Side-chain swaps in a nanobody directed at a dehydrogenase E1 component domain

The starting design is a 114-residue nanobody that lies against its target, a dehydrogenase E1 component domain-containing protein, using both its CDR loops and one face of its framework. All structures and binding outcomes described here are computed predictions, not measurements.

Target sequence: MTKEKLINFEKDIAKLFEQAKIPYPVHLSGGNEEQLIKIFKKIKKRDYIFSTHRSHYHYLLKGGNPERLKKMILEGKSMHVFNKKFNFLSSSIVAGTCSIAAGVALALKRKKTKRHVWCFIGDGAEDSGHFYEAVKYVNGHKLPCTFIIEDNNRSVETPKIARYGRAKVKWPGCVKRYRYNPTYPHVGIGKWVELCGKKVGGSSF

Starting design: QVQLVETGGGLVQPGGSLRLSCTASGFTIKGLPATWYRQAPGKQRELVAVIVEQMDIINYTDSVRGRFTISRDNTKNMVYLQMNSLKPEDTAVYYCNVLGVSSWGQGTQVTVSS

Modelled complex:
């Protein structure tokens, strides 16, 4: 899966959305192709992926079929994607996958497999109690799980004190972060839309 | 409206048993991963059990393994936690989570008196 193919896939979906062929909100990926291609070189076929509502690049880079993904998007199933054949699950629920990823990683450690769990989250979800609880459990039990924060660079980095009201928070080694400049708005209509109009858009959080 | 309601908690002596129920309303749980978490006073919420049928995974944190069993009944839209051989350190509020819900419920209190 190349950078060009990833970009072209999302352009095709954006075109279909603008033609009103997708009657559902769509969360397009963009601006993170290089970072994700690099990360997915470390991810083995047998590993587990827990993805977000913005899951198209994760699905494709894991080896998912582009035509099947497109079909799921057209059917409104793209925010909750499951594929048993390559151990992939996504959710639109903020940090909802974190607790599940920790449990799967525990199972993998007990089976003494070399499989790994990769749990992607948005930077908004890193303030979630679900994320904090999962990270503490994974780190304390040395589970085979890595959480990857996808930081979209839309906000000036806020000191941890301002967000948590007390002290700076440093994540343990099971948490990784990359930053990128998104090329699509947060939800797939390209602009802020009025609530009382016929279109609905804006943040899904 | 979409919600999860936990029930079945109570006061029990050490060595006793309880069965917790998690009732989902406003959505269907079939095919959705589920967990149980618990929070003891003054502590952070911790994982207890997980079920992900699509990945053939059922697992538990070390402190409850062999004593607790997570299960589900998709026809009743419920997730269960059977708790046997209860110990005072199991005292906590227990919360279920199913992937279709974005917030914790009220939980159900389990108290194991020494």
């Amino acid at each position: 899966m190349t950078k060009e193919k990833l970009i072209n896939f999302e352009k095709d979906i954006a075109k279909l959305f603008e033609q009103a062929k997708i009657p559902y909100p769509v969360h397009l990926s963009g601006g993170n192709e290089e970072q994700l291609i690099k990360i997915f070189k470390k991810i083995k076929k047998r590993d587990y992926i827990f993805s977000t509502h913005r899951s198209h690049y994760h699905y494709l880079l894991k080896g998912g079929n582009p035509e099947r993904l497109k079909k799921m998007i057209l059917e409104g199933k793209s925010m909750h994607v499951f594929n048993k054949k390559f151990n992939f699950l996504s959710s639109s629920i903020v940090a909802g996958t974190c607790s599940i990823a920790a449990g799967v990683a525990l199972a993998l450690k007990r089976k003494k497999t070399k499989r790994h769990v990769w749990c992607f989250i948005g930077d908004g979800a890193e303030d979630s109690g679900h994320f904090y609880e999962a990270v503490k459990y994974v780190n304390g039990h040395k589970l085979p799980c890595t959480f990857i924060i996808e930081d979209n660079n839309r906000s000036v980095e806020t000191p941890k004190i301002a967000r948590y009201g007390r002290a700076k928070v440093k994540w343990p080694g099971c948490v990784k972060r990359y930053r990128y400049n998104p090329t699509y708005p947060h939800v797939g209509i390209g602009k802020w839309v009025e609530l009382c109009g016929k279109k609905v858009g804006g943040s899904s959080f | 409206q979409v919600q999860l309601v936990e029930t079945g908690g109570g006061l029990v002596q050490p060595g006793g048993s309880l069965r917790l129920s998690c009732t989902a309303s406003g959505f269907t749980i079939k095919g959705l991963p589920a967990t149980w978490y618990r929070q003891a006073p003054g502590k952070q919420r911790e994982l207890v059990a997980v079920i992900v049928e699509q990945m053939d995974i059922i697992n538990y944190t070390d402190s409850v393994r062999g004593r607790f069993t997570i299960s589900r009944d998709n026809t009743k839209n419920m997730v269960y936690l059977q708790m046997n051989s209860l110990k005072p350190e199991d005292t906590a509020v227990y919360y279920c989570n199913v992937l279709g819900v974005s917030s914790w419920g009220q939980g159900t209190q389990v108290t194991v008196s020494s």

Residues are numbered sequentially along each chain, not by an antibody scheme. In CDR1, Pro33 and Thr35 rest on the target's helical Ile100. CDR2 stretches from the target's strand residues Tyr48, Phe50 and Phe82 to its helical Ala107 and Arg110. In CDR3, Leu99 sits among the target's Leu89, Ser91, Gly96 and Thr97, while the framework meets the target's His130, Glu133, Lys136 and Tyr137. Each candidate is made from, and compared with, the best design so far, called the parent.

1. V50P/L99Y scores far below the parent. In the parent, Val50 of CDR2 lies against the target's Gly103 and Leu99 fits between strand and helix, but the candidate cannot be placed with confidence. Proline may distort the backbone and tyrosine may be too large, although their effects cannot be separated.

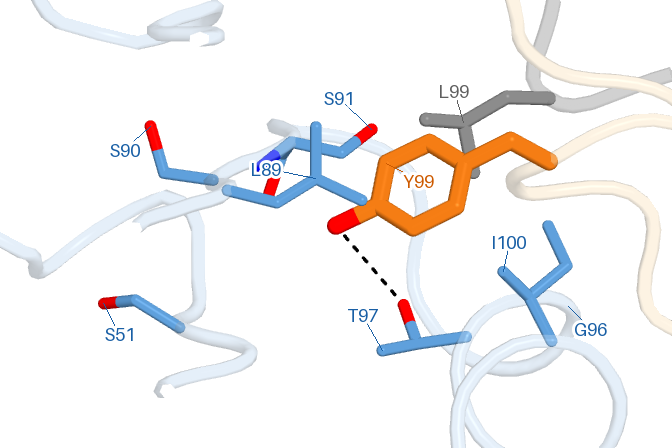
L99Y among the target's Leu89, Ser91, Gly96 and Thr97, with the old side chain gray, the new one orange and target residues blue. In every panel, a dashed line is a polar contact in that particular model; the description keeps to bonds found in a majority of the models.

2. I57S/N97S comes out far behind in the prediction. The parent's Ile57, in CDR2, contacts the target's Tyr48, Val104 and Ala107, and its Asn97, in CDR3, meets the target's His130. No reliable pose emerges with the serines, which are probably too small to cover these surfaces.

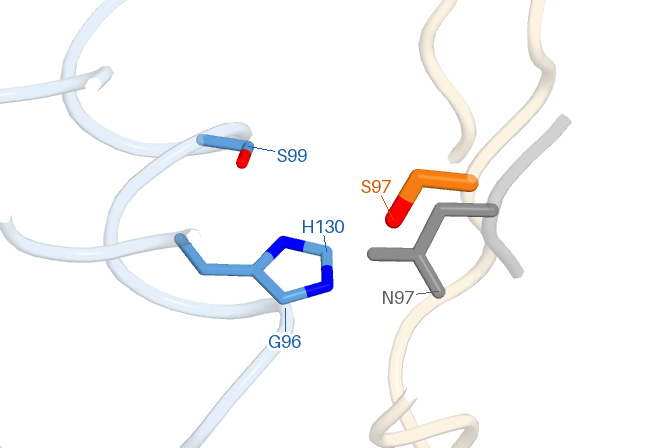
N97S beside the target's Gly96, Ser99 and His130.

3. V50I/L99F is less likely to bind, by the model. Both swaps keep a hydrophobic side chain but enlarge it, and the nanobody's placement becomes uncertain. Room may be limited over the target's Gly103, beside its Leu89, or at both sites.

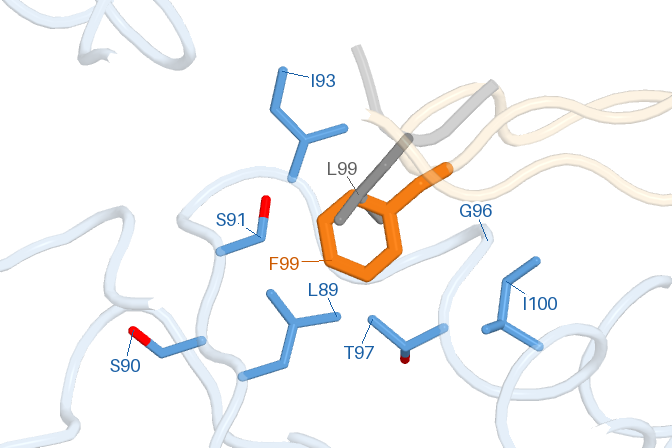
L99F among the target's Leu89, Ser91, Ile93 and Thr97.

4. Q54K/N59D comes out ahead in the prediction and becomes the parent. In CDR2, Lys54 keeps the glutamine's contact with the target's Phe82. Asp59 stays on the target's Ala107 and turns a hydrogen bond with its Arg110 into a salt bridge, while the binder's Tyr60 and Asp62 lose their bonds to that arginine. The new charge pair is a plausible source of the gain, but neither swap is tested alone.

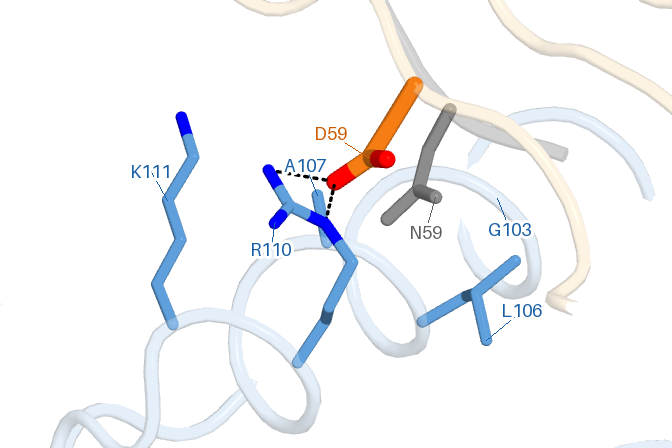
N59D near the target's Leu106, Ala107, Arg110 and Lys111.

5. S103E scores above the parent and is carried forward. Ser103 of CDR3 makes a backbone hydrogen bond to the target's His130, whereas Glu103 only grazes that residue. The gain belongs to this single swap, yet the contacts do not explain it.

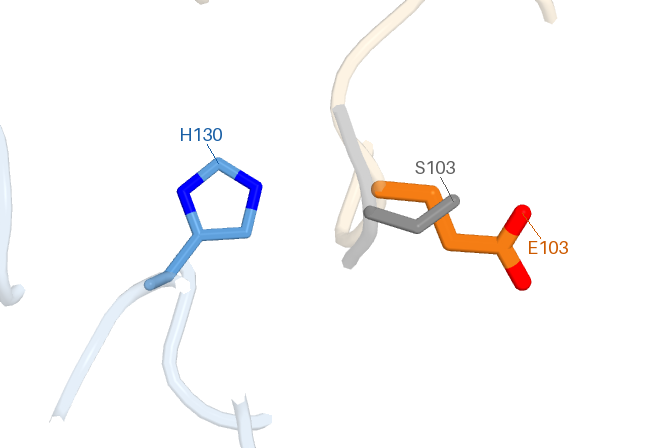
S103E next to the target's His130.

6. G100W falls behind in the prediction. Gly100 of CDR3 just brushes the target's Ile93. Tryptophan reaches the target's His80, but the neighbouring binder residue Leu99 loses touch with the target's Gly96, suggesting that the added bulk or lost flexibility shifts the loop.

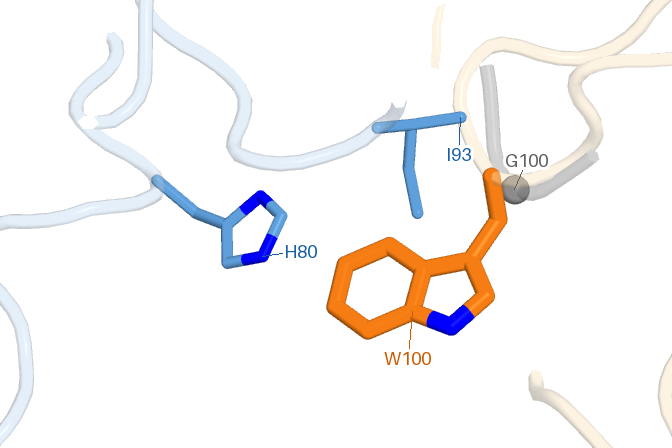
G100W with the target's His80 and Ile93.

7. L99H/V101R is much less likely to bind, by the model. His99 touches the target's Ser91 and Ile93 but gives up its Leu89, Gly96 and Thr97. Arg101 adds a backbone hydrogen bond to the target's His130, where valine had only glancing contacts elsewhere. Losing the leucine's packing may outweigh that bond, though the arginine could carry its own cost.

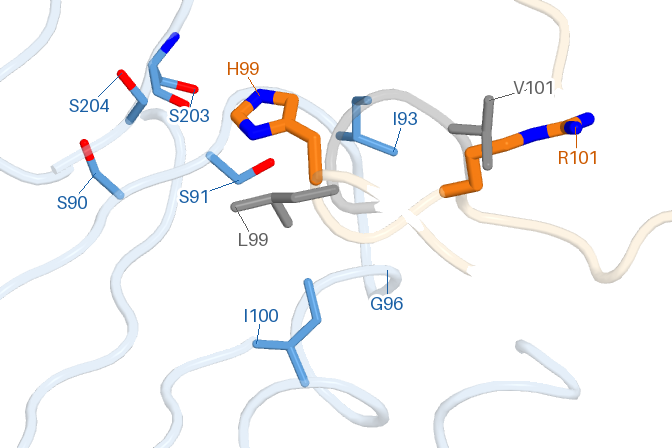
L99H/V101R near the target's Ser91, Ile93, Gly96 and Ile100.

8. K54Y/E103R scores far below the parent. Tyr54 extends the contact from the target's Phe82 to its Lys84 and Leu89, and Arg103, like the glutamate, hardly meets the target's His130. The binder's Leu99 again leaves the target's Gly96. That loss or the charge reversal may be responsible; broader contact at position 54 does not rescue the pair.

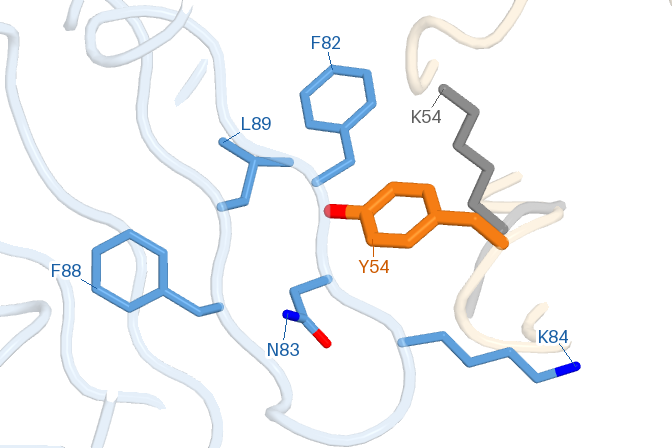
K54Y beside the target's Phe82, Lys84 and Leu89.

9. With D59W/G100W, the candidate comes out far behind in the prediction. It has no dependable pose, so new contacts cannot be assigned. G100W is already unfavorable alone, and removing the carboxylate that pairs with the target's Arg110 probably adds to the penalty.

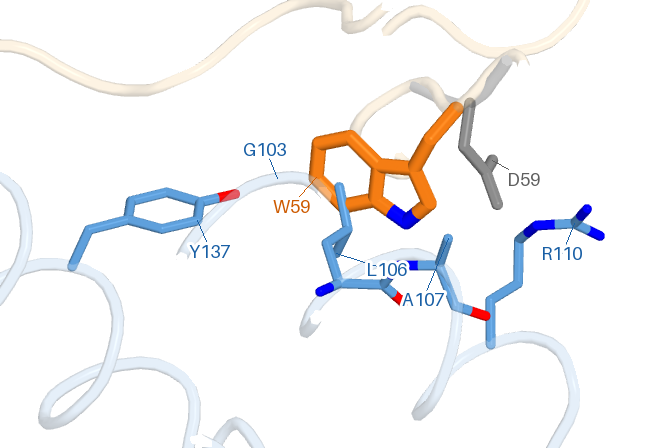
D59W laid onto the parent's pose, near the target's Leu106, Ala107, Arg110 and Tyr137.

10. K54D leaves the nanobody less likely to bind, by the model. Aspartate still meets the target's Phe82, and the binder's Asp56 gains contact with the target's Lys84, so the contacts give no clear cause. Lysine's long, positively charged side chain may simply suit an aromatic neighbour better than a short carboxylate does.

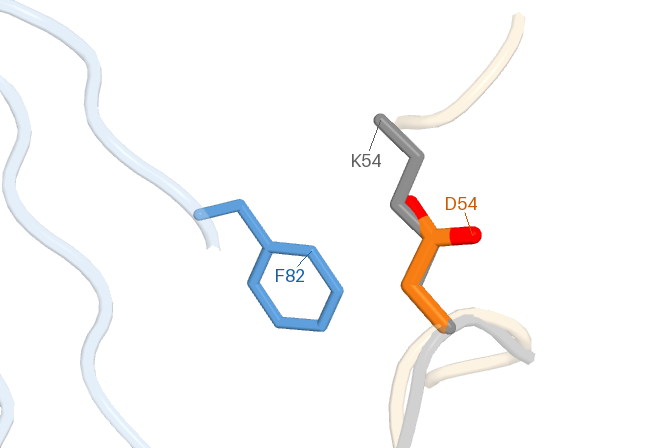
K54D against the target's Phe82.

11. T35L/M55Y scores far below the parent. The parent's Thr35 rests on the target's Ile100, and its flexible Met55 lies among the target's Tyr48, Phe50, Phe82 and Leu89. The candidate finds no convincing position, perhaps because one or both larger side chains crowd the interface.

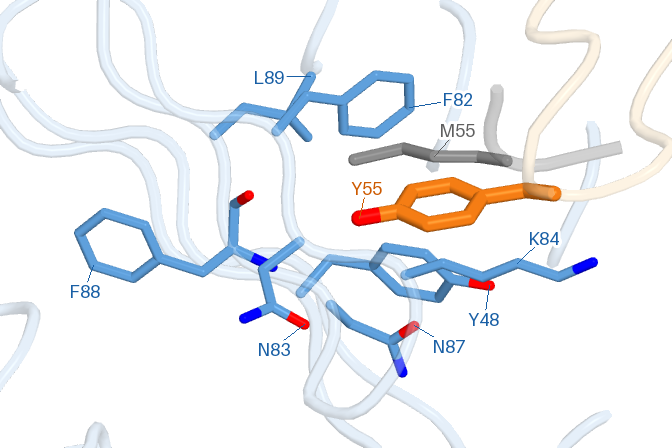
M55Y among the target's Tyr48, Phe82, Asn87 and Leu89.

12. The prediction puts A34E/K54M far behind. Ala34 of CDR1 scarcely reaches the target's Ile100 in the parent, Lys54 lies on the target's Phe82, and the candidate's own pose is unresolved. A charged glutamate might disturb the nanobody's local fold, but the methionine cannot be excluded as a cause.

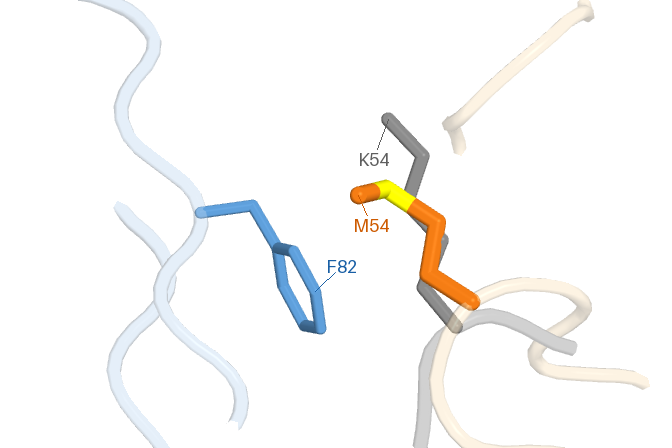
K54M laid onto the parent's pose, beside the target's Phe82.

13. V52A/L99T is far less likely to bind, by the model. In CDR2, Ala52 loses the valine's faint contact with the target's Ile100 and Val104, while Thr99 keeps only the target's Leu89. The binder's Ile57 trades the target's Tyr48 for Ala107, and its Asp62 regains a salt bridge to the target's Arg110 as Asp59 stops packing there. The smaller side chains appear to leave the interface underfilled.

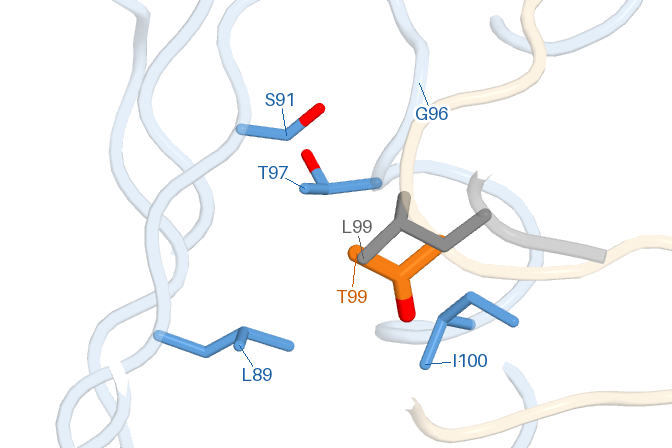
L99T among the target's Leu89, Ser91, Gly96 and Thr97.

14. M55F/S102E scores above the parent and takes its place. Phe55 retains the target's Tyr48 and Phe82 and exchanges its Phe50 and Leu89 for Asn87. In CDR3, Glu102 settles against the target's loop residue Ile93, which the serine only skims. Aromatic packing, the longer reach of glutamate, or both could account for the gain.

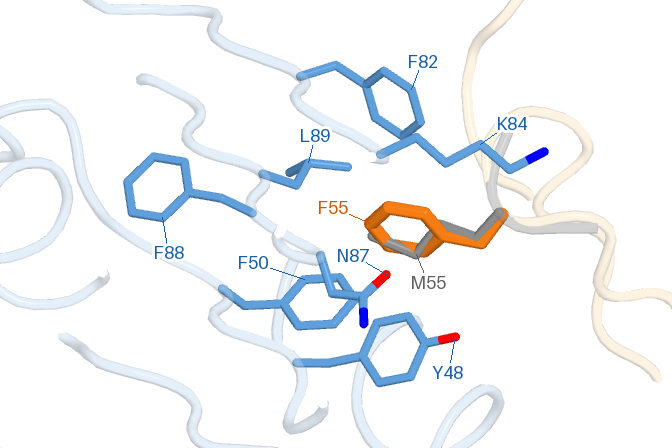
M55F among the target's Tyr48, Phe50, Phe82 and Asn87.

15. L99D comes out far behind in the prediction. Aspartate hydrogen-bonds to the target's Ser91 and touches its Ile93, but abandons its Leu89 and Thr97. The binder's Asn97 switches a hydrogen bond from the target's Ser99 to His130, and its Phe55 picks up the target's Phe50 and Phe88. This isolated swap suggests that a hydrogen bond cannot repay the loss of hydrophobic packing and the cost of sheltering a charge from water.

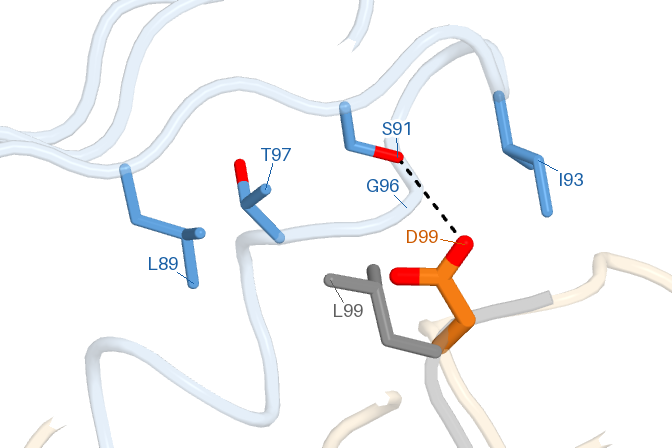
L99D among the target's Leu89, Ser91, Ile93 and Thr97.

16. D59Y makes binding much less likely, by the model. Tyrosine still lies against the target's Ala107 and Arg110 and adds its Leu106, but the salt bridge is gone. Charge pairing therefore seems to matter more here than added surface.

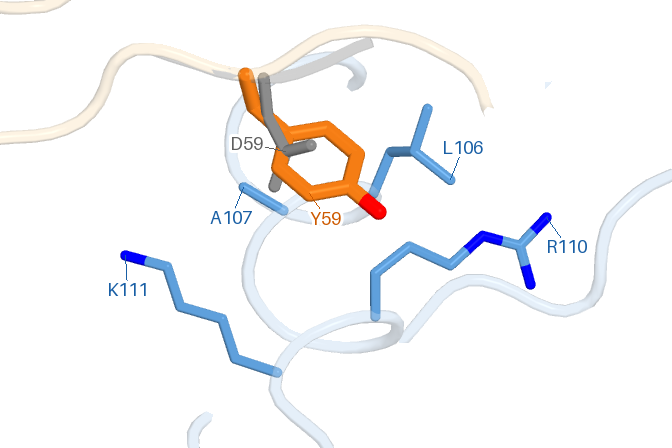
D59Y near the target's Leu106, Ala107, Arg110 and Lys111.

17. K54Q/G100L scores below the parent. The restored Gln54 stays on the target's Phe82, and Leu100 makes fuller contact with the target's Ile93 than glycine does. These contacts do not account for the decline, which could reflect the lost positive charge or a stiffer CDR3.

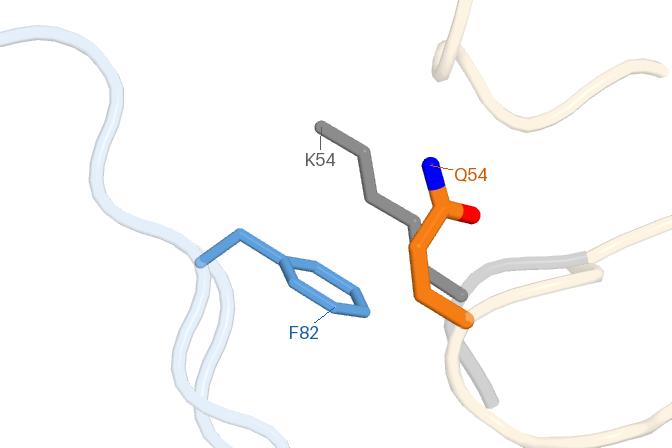
K54Q against the target's Phe82.

18. T35Q/G100Y lands far behind in the prediction. Gln35 keeps the target's Ile100 and hydrogen-bonds to the backbone of its Ser99, but the binder's Tyr37 loses its own bond to that backbone. Framework residues Glu46 and Leu47 also leave the target's Tyr137 and Gly103, respectively, while Tyr100 only brushes the target's Ile93. The longer glutamine may lever the framework away, although the tyrosine could contribute.

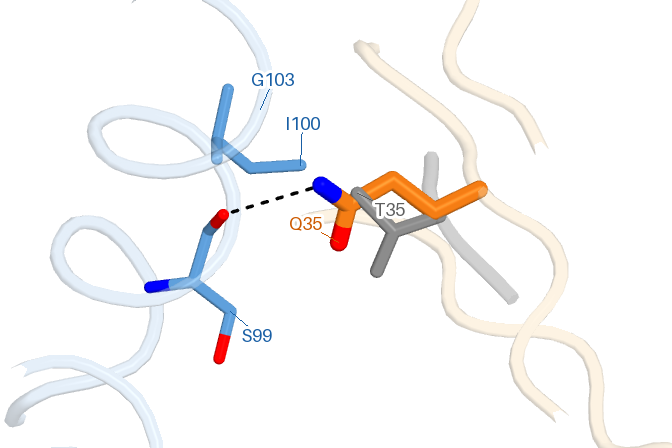
T35Q beside the target's Ser99, Ile100 and Gly103.

The best design overall is candidate 14, which carries Q54K/M55F/N59D/S102E/S103E and is, by the model, far more likely to bind than the starting design.

Final design: QVQLVETGGGLVQPGGSLRLSCTASGFTIKGLPATWYRQAPGKQRELVAVIVEKFDIIDYTDSVRGRFTISRDNTKNMVYLQMNSLKPEDTAVYYCNVLGVEEWGQGTQVTVSS

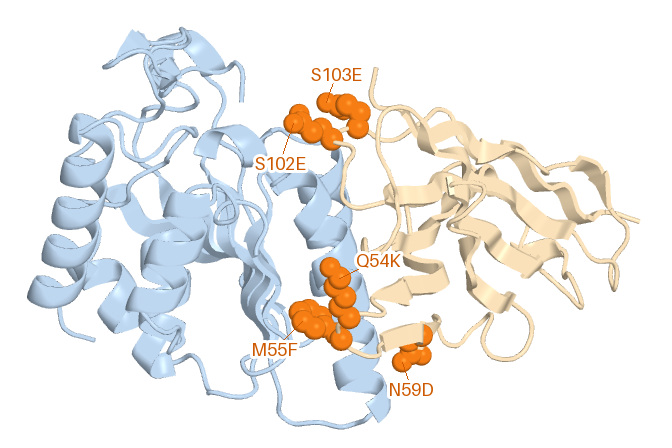
The final complex, with the target pale blue, the binder pale orange and the side chains that differ from the start as orange spheres.

Against this target, the predictions favor a closely fitted centre. Binder position 99 does best with leucine, set against the target's Leu89, Ser91 and Thr97. Every candidate with an aromatic, smaller or charged residue there falls behind, although only aspartate is tested alone. The favored design also keeps compact Thr35 and Val50 over the target's Ile100 and Gly103, hydrophobic Ile57 on the target's Val104, and hydrogen bonds from Tyr37 and Asn97 to the target's Ser99. Its framework residues Leu47 and Trp104 cover the target's Tyr137 and His130.

Around that centre, the predictions favor aspartate at binder position 59, paired with the target's Arg110, and lysine at 54 beside the target's Phe82. Phenylalanine at 55, on the target's aromatic patch, and glutamate at 102 are favored as a pair, and glutamate at 103 is favored without an evident contact to explain it. They disfavor trading the Asp59 salt bridge for an aromatic ring, replacing the binder's Gly100 with a bulky residue, and gaining new contacts at the expense of the packing around Leu99 or along the framework.